# A minibinder for a Brachybacterium pentapeptide repeat protein

The starting design is a 94-residue minibinder that sits against a pentapeptide repeat-containing protein from Brachybacterium, using its first strand and second helix.

Target sequence: MTAHTTVLQHARLTETRIERLNAPVLDATRSTWRDVELSGSRIGALDIYDAGIRSTRFTGSKFDWINLRSSSLEDVLFEDCTIEELDLSGATATRVAFVNCRVGSLALAHATLKDVDLRGLEIGAIGNLEGLAGATLDAQQVTTLAPVFASHLGIRVEG

Starting binder sequence: MSSDDDEKLALDVVITQKLGKDNREFILKFISSLLKNYLSQAPGLSEEEKKKIYEEVMKEVKEVMASDADIVEIVITLGPNGKVELKAKYFNDK

Predicted complex (target, then binder):
């Protein structure tokens, strides 16, 4: 027997706080989030495919996978979160920030970013570096990611 | 100690929401699915026992959803072996 999916598919979450959720899978595909906080939670797969997320905070939480493919984000904050895999492919994100967070893998294929603040974010890997257009990194991050940038450009690093 | 973190789990899931015309039904689906997932992992319970627990809790959830309050805070405690406790507080938006 496998775990049942926790269901928010097509849900309209407005002025809602959810705290201390422990869910292997949270299906929030095609949902709408406005003025929402998800905090203190442990979620294996958070699926928010094709969703609209606005004025939302993810706080003090751990995620193995967040699927934001084809979603629209506006005024979103991740704070004190650990995310092993974050997929923003095909997403549109405006005014998104990460504070005291870690992302193991960040996927950006066809992402459209405007005012996305990645400063201070620990990032292990980035897919489709062209999708970083519109994001802000700090100098230390650029130094740390230099091998990734070089590899993307076909530059060999020996040394 | 057990390798599964849901085996002796007592979970306090807190939902605080301004109850509106459009957003009330997700609470039923969310709690129903959360409860089904929790009970599916409860060893030693027959399907009849799981059904009884589910129906009793969902009756309480439906009573919460029938409230005419503006704001609800729902605390669901999911204890070991099918123990469930639901507490609700109601507020008016003034």

In strand 1, the binder's Val14, Thr16 and Lys18 form backbone hydrogen bonds with the target's Glu19, Arg17 and Glu15, respectively. From helix 2, the binder's Phe26 and Phe30 rest on a largely hydrophobic patch that includes the target's Leu8, Leu13, Ile18 and Leu21. Farther along, the helix follows the target's N-terminal loop.

All structures and outcomes here are computed, and none has been confirmed by experiment. Each mutant is made from the running best, initially the starting design, and compared with it. Mutations are always in the binder.

## Strand 1 and helix 2

Is mutating aspartate 12 to alanine, phenylalanine 30 to tyrosine and asparagine 37 to aspartate harmful or helpful to the complex?

Very harmful, by prediction. The mutant cannot be placed reliably on the target. Phe30 normally lies against the target's Thr6, Leu8, Ile18 and Leu21, where a tyrosine hydroxyl might lack a partner. Asp37 may also forfeit Asn37's hydrogen bond to the backbone of target His4, so the cause remains open.

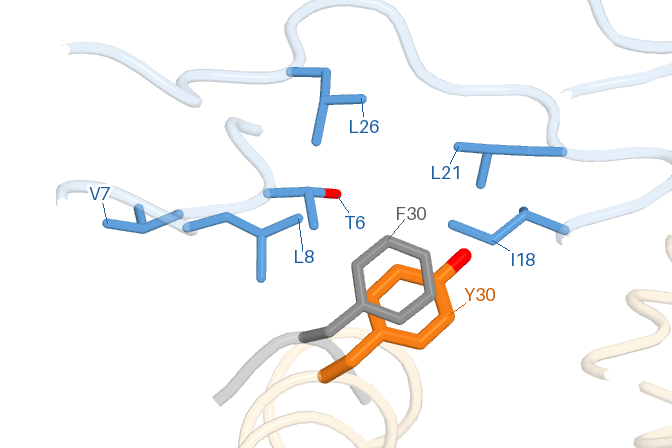
Phenylalanine 30 to tyrosine near target Thr6, Leu8, Ile18 and Leu21, with the old side chain gray, the new one orange and target residues blue. The close-ups each come from a single predicted structure, whose polar contacts are dashed; a bond that most other predictions lack is treated as absent in the text.

Is the lysine 18 to phenylalanine mutant a poorer binder than the running best?

Yes, it is predicted to be poorer. The ring still touches target Glu15, but the backbone bond there disappears, as do those to target Arg17, Glu19 and Arg20. New contacts between binder Asn23 and target Arg12 apparently cannot compensate. A bulky nonpolar group beside this glutamate may disturb the whole strand pairing.

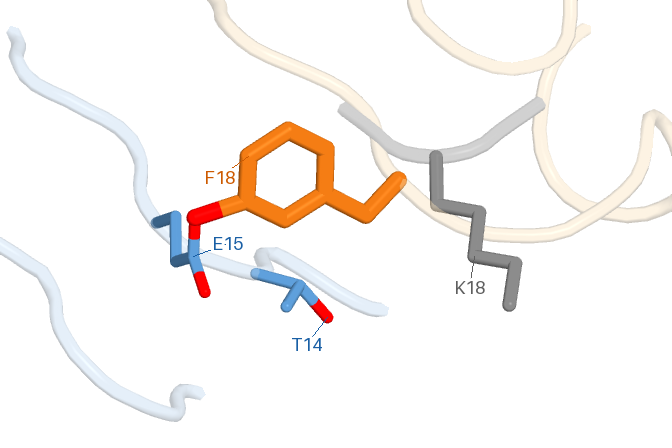
Lysine 18 to phenylalanine near target Thr14 and Glu15, with the old binder laid onto the new pose.

Does changing leucine 11 to threonine, serine 33 to histidine and lysine 36 to histidine improve complementarity?

No, predicted binding worsens. His33 touches the target's Met1 and Val7 but lacks the serine's hydrogen bond to the Val7 backbone. His36 lets go of target His4, while position 11 stays marginal. The helix seems to hold the loop less well, though no single mutation can be blamed.

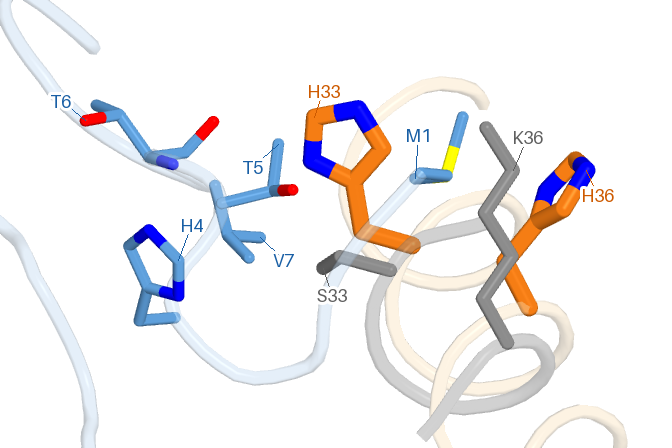
Serine 33 to histidine and lysine 36 to histidine beside target Met1, His4, Thr6 and Val7.

## Along strand 1

Does isoleucine 15 to glutamine confer improved recognition of the target?

No, predicted recognition is far worse. Ile15 only grazes the target's Thr16 and Arg17, yet with glutamine the binder shifts and loses its hold on target Glu19, Arg20 and Leu21. Its own slight contacts do not explain this. It may instead support the binder's hydrophobic core and keep the strand in place.

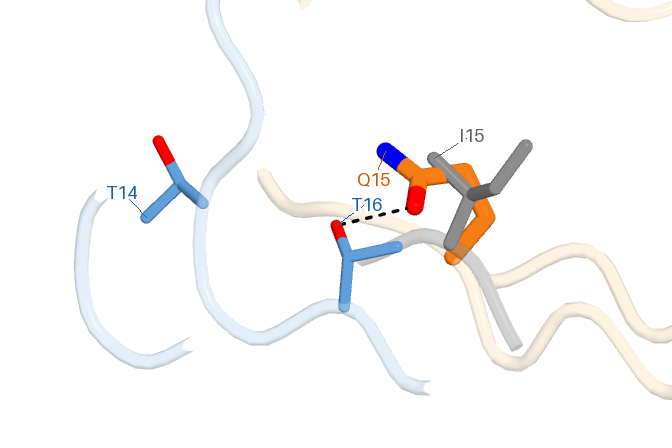
Isoleucine 15 to glutamine near target Thr14 and Thr16, with the old binder laid onto the new pose.

What is the effect of isoleucine 15 to asparagine on binding?

Strongly negative in the prediction, which finds no dependable arrangement of the complex. A shorter amide serves no better than glutamine. Together, these single mutants suggest that the position needs nonpolar bulk, however little of the target it touches.

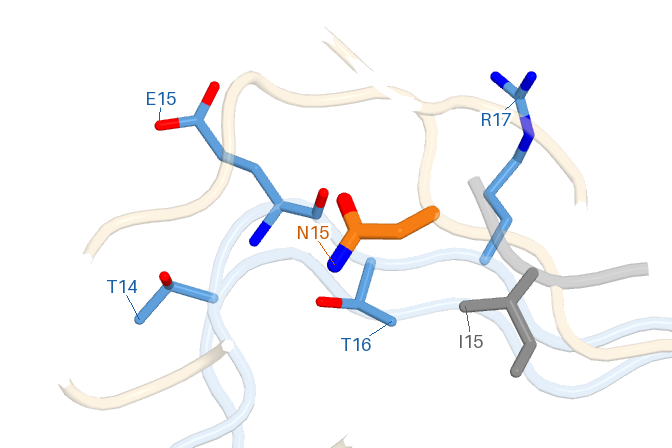
Isoleucine 15 to asparagine near target Thr14, Glu15, Thr16 and Arg17, with the mutant laid onto the earlier design's pose.

Do leucine 11 to asparagine, aspartate 12 to tyrosine and threonine 16 to lysine make a better or a worse binder?

A worse one, as modelled. Asn11 remains peripheral, and Tyr12 leans on target Arg20 without the former backbone hydrogen bond. Lys16 keeps its backbone bond to target Arg17 but no longer nestles against it, perhaps because like charges repel. Binder Glu73 gains a salt bridge to that arginine, yet backbone bonds to target Glu15 and His4 are lost.

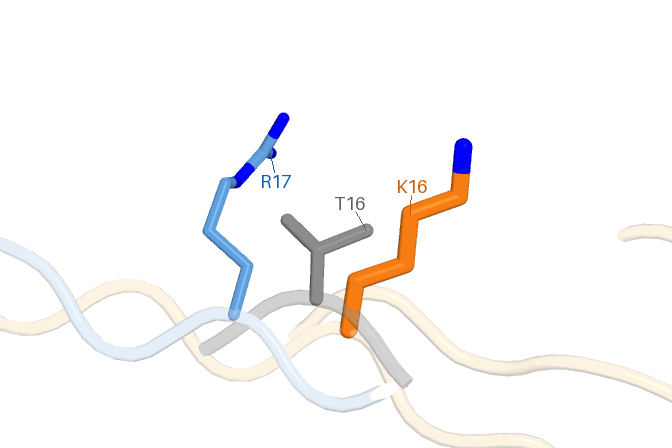
Threonine 16 to lysine beside target Arg17.

## Around the target's Leu21 and N-terminal loop

Is mutating valine 13 to glycine, phenylalanine 30 to tyrosine and serine 40 to asparagine harmful or helpful?

It is predicted to be very harmful, leaving the binder's position uncertain. Glycine removes the side chain that meets target Leu21 and tends to loosen strands, while tyrosine again brings a hydroxyl to the hydrophobic patch. Either could be responsible; Ser40 has little contact to lose.

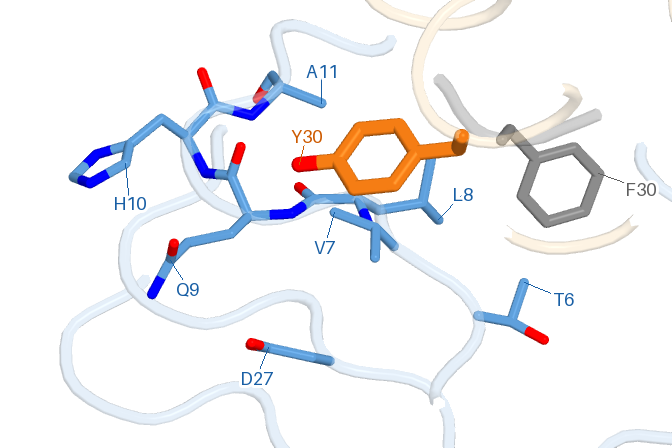
Phenylalanine 30 to tyrosine near target Thr6, Val7 and Leu8, with the mutant laid onto the earlier design's pose.

Is the mutant with valine 13 to alanine, lysine 29 to glutamate and phenylalanine 30 to leucine a poorer binder?

Yes, far poorer by prediction, with no trustworthy binding mode. Val13 and Phe30 both touch target Leu21, so shrinking them together may leave a gap. The charge reversal at position 29, which only brushes target Val7, cannot be judged separately.

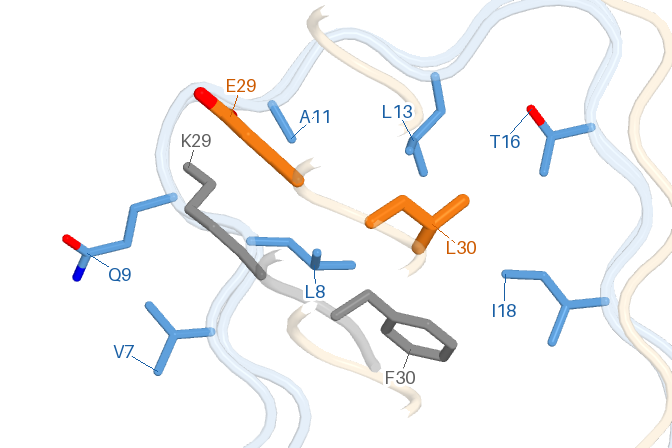
Phenylalanine 30 to leucine and lysine 29 to glutamate near target Val7, Leu8, Leu13 and Ile18.

Do aspartate 12 to histidine, valine 14 to glutamate and phenylalanine 30 to tryptophan improve complementarity?

No, predicted binding is much worse, and the complex is poorly defined. Tryptophan may be too large for the space that Phe30 fills. Glu14 would also place a negative charge opposite target Glu19, and His12 alters the residue bonded to target Arg20.

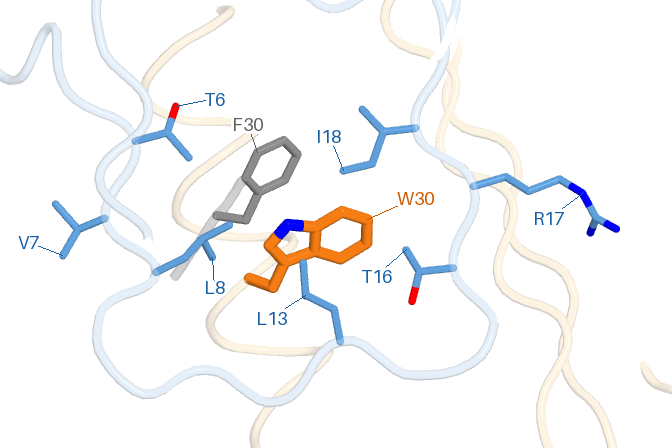
Phenylalanine 30 to tryptophan among target Thr6, Leu8, Leu13 and Ile18.

Do valine 13 to alanine, lysine 18 to asparagine and asparagine 37 to tyrosine improve recognition?

No, predicted recognition is about the same, and the running best stays. Ala13 still reaches target Leu21. Asn18 preserves the backbone pairing with target Glu15 and adds a hydrogen bond to it. Tyr37 gives up the bond to the target's His4 backbone but spreads over His4, Asn22 and Pro24. Binder Ser40 now bonds to His4, while binder Asp12 releases target Arg20, so gains and losses may cancel.

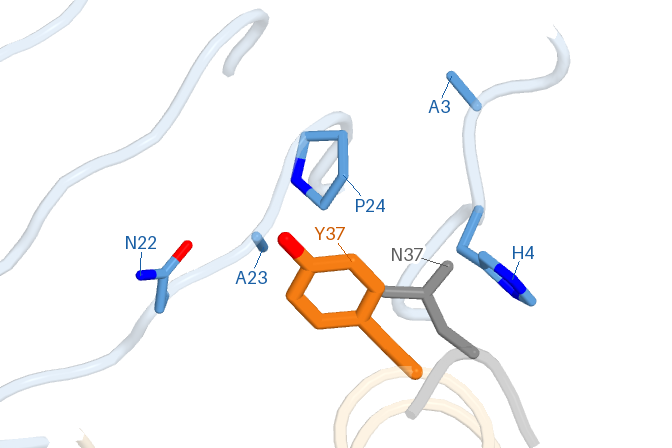
Asparagine 37 to tyrosine near target His4, Asn22 and Pro24.

## Near the target's Gln9, Glu19 and Arg20

What effect do alanine 10 to glutamate, valine 14 to isoleucine and lysine 29 to arginine have on binding?

A positive one, as computed. Ile14 retains the backbone pairing with target Glu19, and its larger branched side chain also reaches target Arg20. Arg29 hydrogen-bonds to the backbone of target Gln9, whereas lysine only skimmed target Val7. Glu10 makes no lasting contact. The new contacts are plausible contributors, though neither is tested alone. All three mutations carry forward into the new running best.

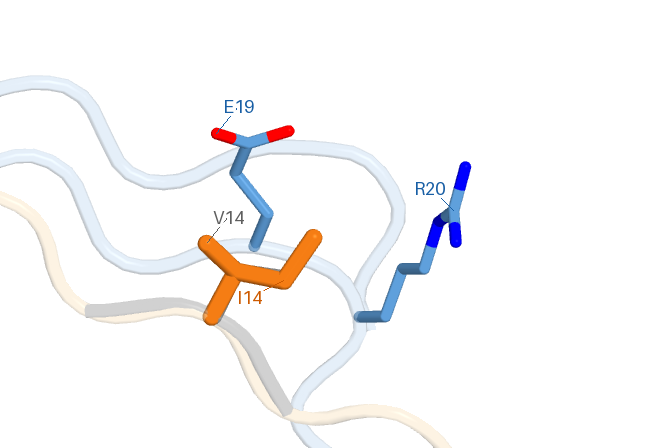
Valine 14 to isoleucine beside target Glu19 and Arg20.

Does aspartate 12 to serine make a better or a worse binder?

A better one, by prediction, and it becomes the running best. In this background, aspartate and serine alike only graze target Glu19 and Arg20. The differences lie elsewhere: binder Asp22 and Phe26 meet target Arg12, and binder Asn23 takes over from Gln17 in hydrogen-bonding to target Thr16. Removing a negative charge near Glu19 might help the binder settle, but the local contacts do not explain the gain.

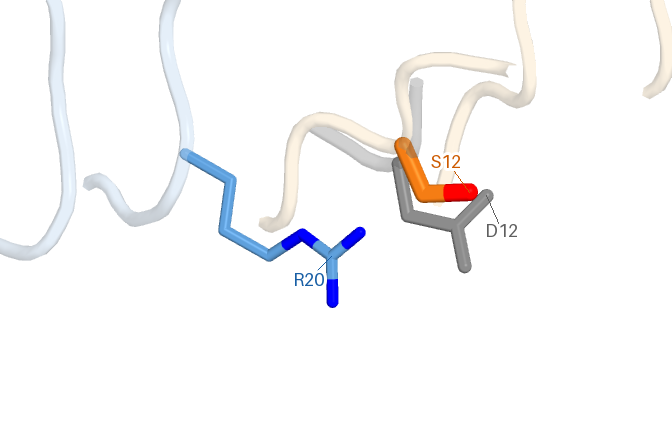
Aspartate 12 to serine beside target Arg20.

## Facing the target's Ala11 to Thr16

Is mutating glutamine 17 to lysine, phenylalanine 26 to alanine and lysine 87 to glutamine harmful or helpful?

Very harmful, as modelled. Phe26 covers the target's Leu8, Ala11, Arg12 and Leu13, whereas alanine reaches only Ala11. Lys17 loses touch with target Thr16, and position 87 stays out of the interface. Hydrogen bonds to target Thr14 and Glu15 also disappear, suggesting that this whole region loosens.

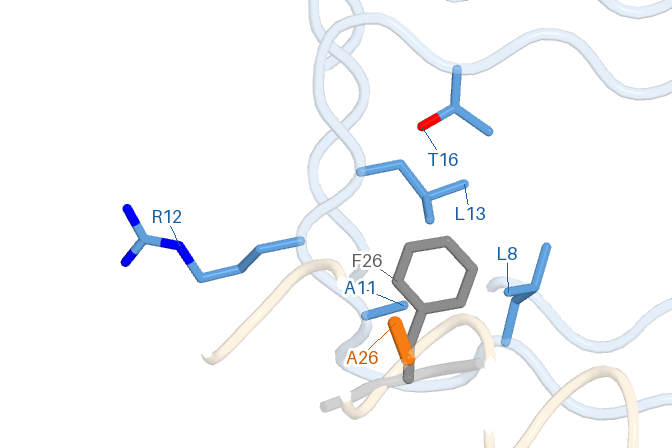
Phenylalanine 26 to alanine near target Leu8, Ala11, Arg12 and Leu13.

Is the mutant with glutamine 17 to lysine, lysine 21 to proline and asparagine 23 to glutamate a poorer binder?

Yes, it is predicted to be much poorer, with no convincing placement. Asn23 hydrogen-bonds to the target's Thr14 and Thr16, and glutamate is longer, charged and unable to donate such bonds through its side chain. Lys21 has no stable target contact, but proline could reshape the helix. Lys17 may contribute too.

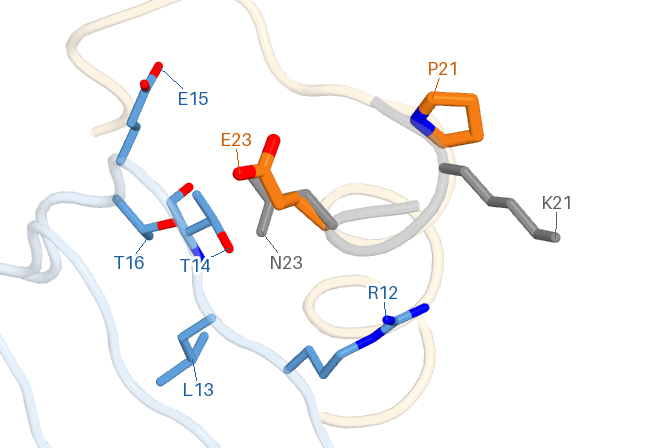
Asparagine 23 to glutamate and lysine 21 to proline near target Thr14, Glu15 and Thr16.

Does phenylalanine 26 to alanine, on its own, improve complementarity?

No, predicted binding falls sharply. Again only the contact with target Ala11 remains at this position. The binder shifts, its Val13 leaves target Leu21, and backbone bonds to target Glu15 and Glu19 break. This mutation alone suffices for a large loss, and the ring appears to keep the strand aligned as well as covering the patch.

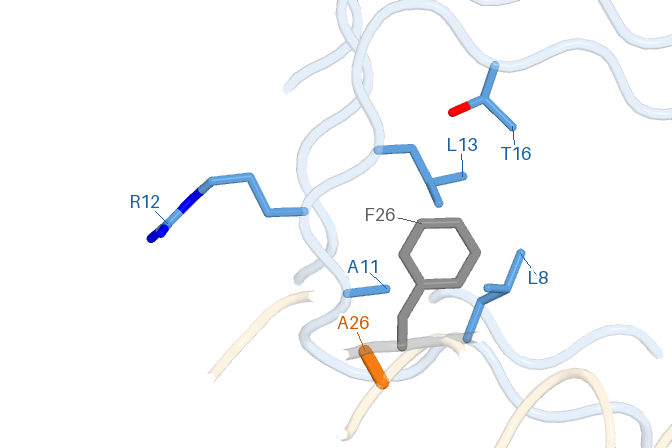
Phenylalanine 26 to alanine beside target Leu8, Ala11, Arg12 and Leu13.

Do lysine 18 to leucine, phenylalanine 26 to leucine and arginine 29 to tyrosine improve recognition?

No, modelled recognition is far worse, and the binder's placement is unreliable. Leu18 cannot form the salt bridge that Lys18 makes with target Glu15 in the running best. Leu26 offers less surface than the ring, and Tyr29 may miss the backbone of target Gln9. Their shares cannot be separated.

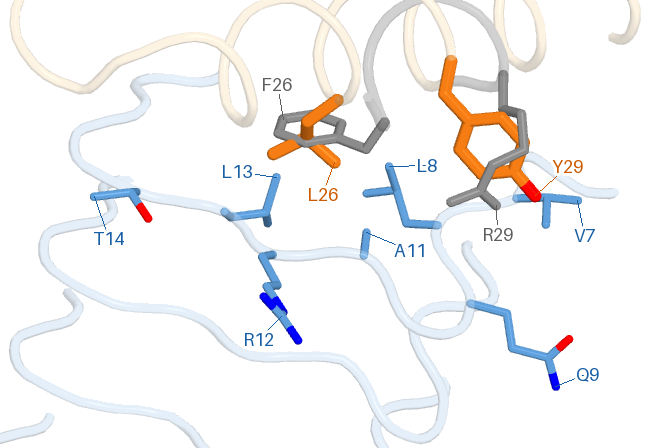
Phenylalanine 26 to leucine and arginine 29 to tyrosine near target Leu8, Gln9, Ala11 and Leu13.

## Across the strand and helix

What is the effect of lysine 18 to tyrosine, phenylalanine 30 to tyrosine and serine 40 to alanine?

The predicted effect is strongly negative, and no credible complex emerges. Ser40 merely brushes target Thr2, so the tyrosines are likelier causes. One removes the charge that pairs with target Glu15, and the other adds a polar group near the target's Leu8, Ile18 and Leu21.

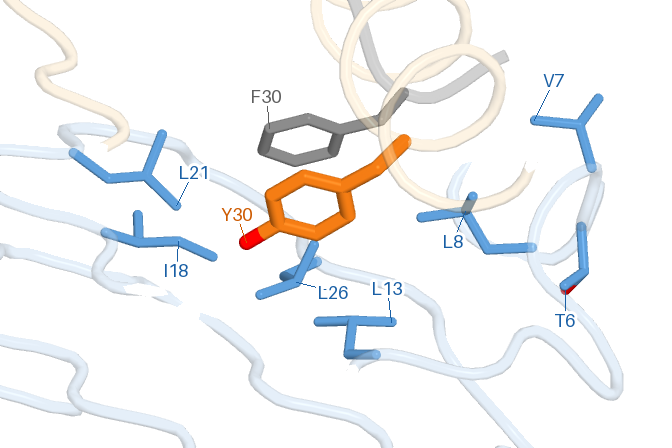
Phenylalanine 30 to tyrosine among target Thr6, Leu8, Ile18 and Leu21.

Do glutamate 10 to lysine, isoleucine 15 to alanine and serine 33 to glycine make a better or a worse binder?

A far worse one, by prediction, with its orientation unresolved. Ala15 removes nonpolar bulk from a position already shown to be sensitive. Gly33 loses the side chain that meets target Thr6 and Val7 and may destabilize the helix. Glu10 has no regular target partner, though reversing its charge could still matter.

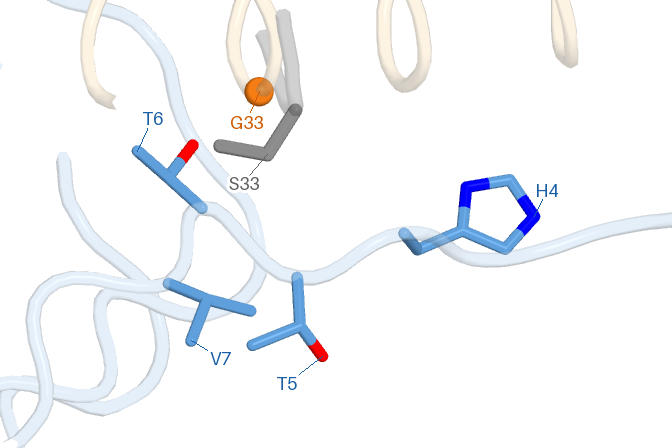
Serine 33 to glycine beside target His4, Thr5, Thr6 and Val7.

## What this target wants

The best design overall carries alanine 10 to glutamate, aspartate 12 to serine, valine 14 to isoleucine and lysine 29 to arginine. It is predicted to bind far better than the start, with a confidently modelled interface.

Final binder sequence: MSSDDDEKLELSVIITQKLGKDNREFILRFISSLLKNYLSQAPGLSEEEKKKIYEEVMKEVKEVMASDADIVEIVITLGPNGKVELKAKYFNDK

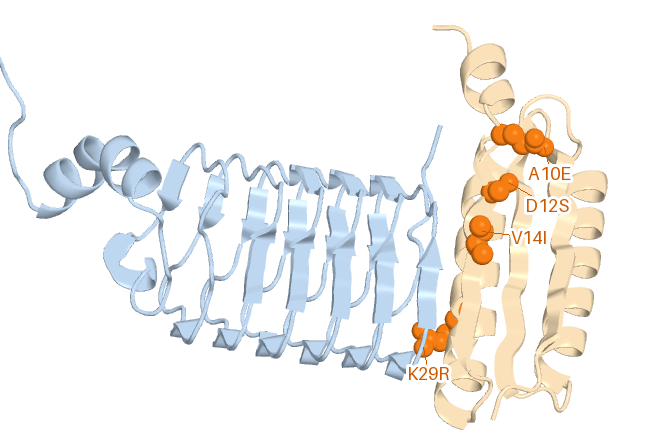
The whole final complex, with the target pale blue, the binder pale orange and side chains that differ from the start shown as orange spheres.

The predictions favor a binder strand paired with the target's Glu15, Arg17 and Glu19 through positions 18, 16 and 14. They favor lysine at 18, with asparagine tolerated in one combination, and the branched Thr16 and Ile14. Binder position 15 prefers the nonpolar isoleucine, and position 12 does better with serine than aspartate.

On the helix, they favor phenylalanines at 26 and 30 over the target's hydrophobic patch. The evidence is direct for Phe26; every replacement of Phe30 fares badly, but always alongside other mutations. Around the rings, the best design supplies polar partners: Asp22 for target Arg12, Asn23 for target Thr14 and Thr16, and Arg29, Ser33 and Asn37 for the backbone of the target's N-terminal loop.

In the binder, the predictions argue against shrinking Phe26, putting a polar side chain at 15 or placing a large nonpolar one at 18. With less certainty, they also discourage altering Phe30, introducing glycine into the strand or helix, and setting like charges opposite the target's Arg17 or Glu19.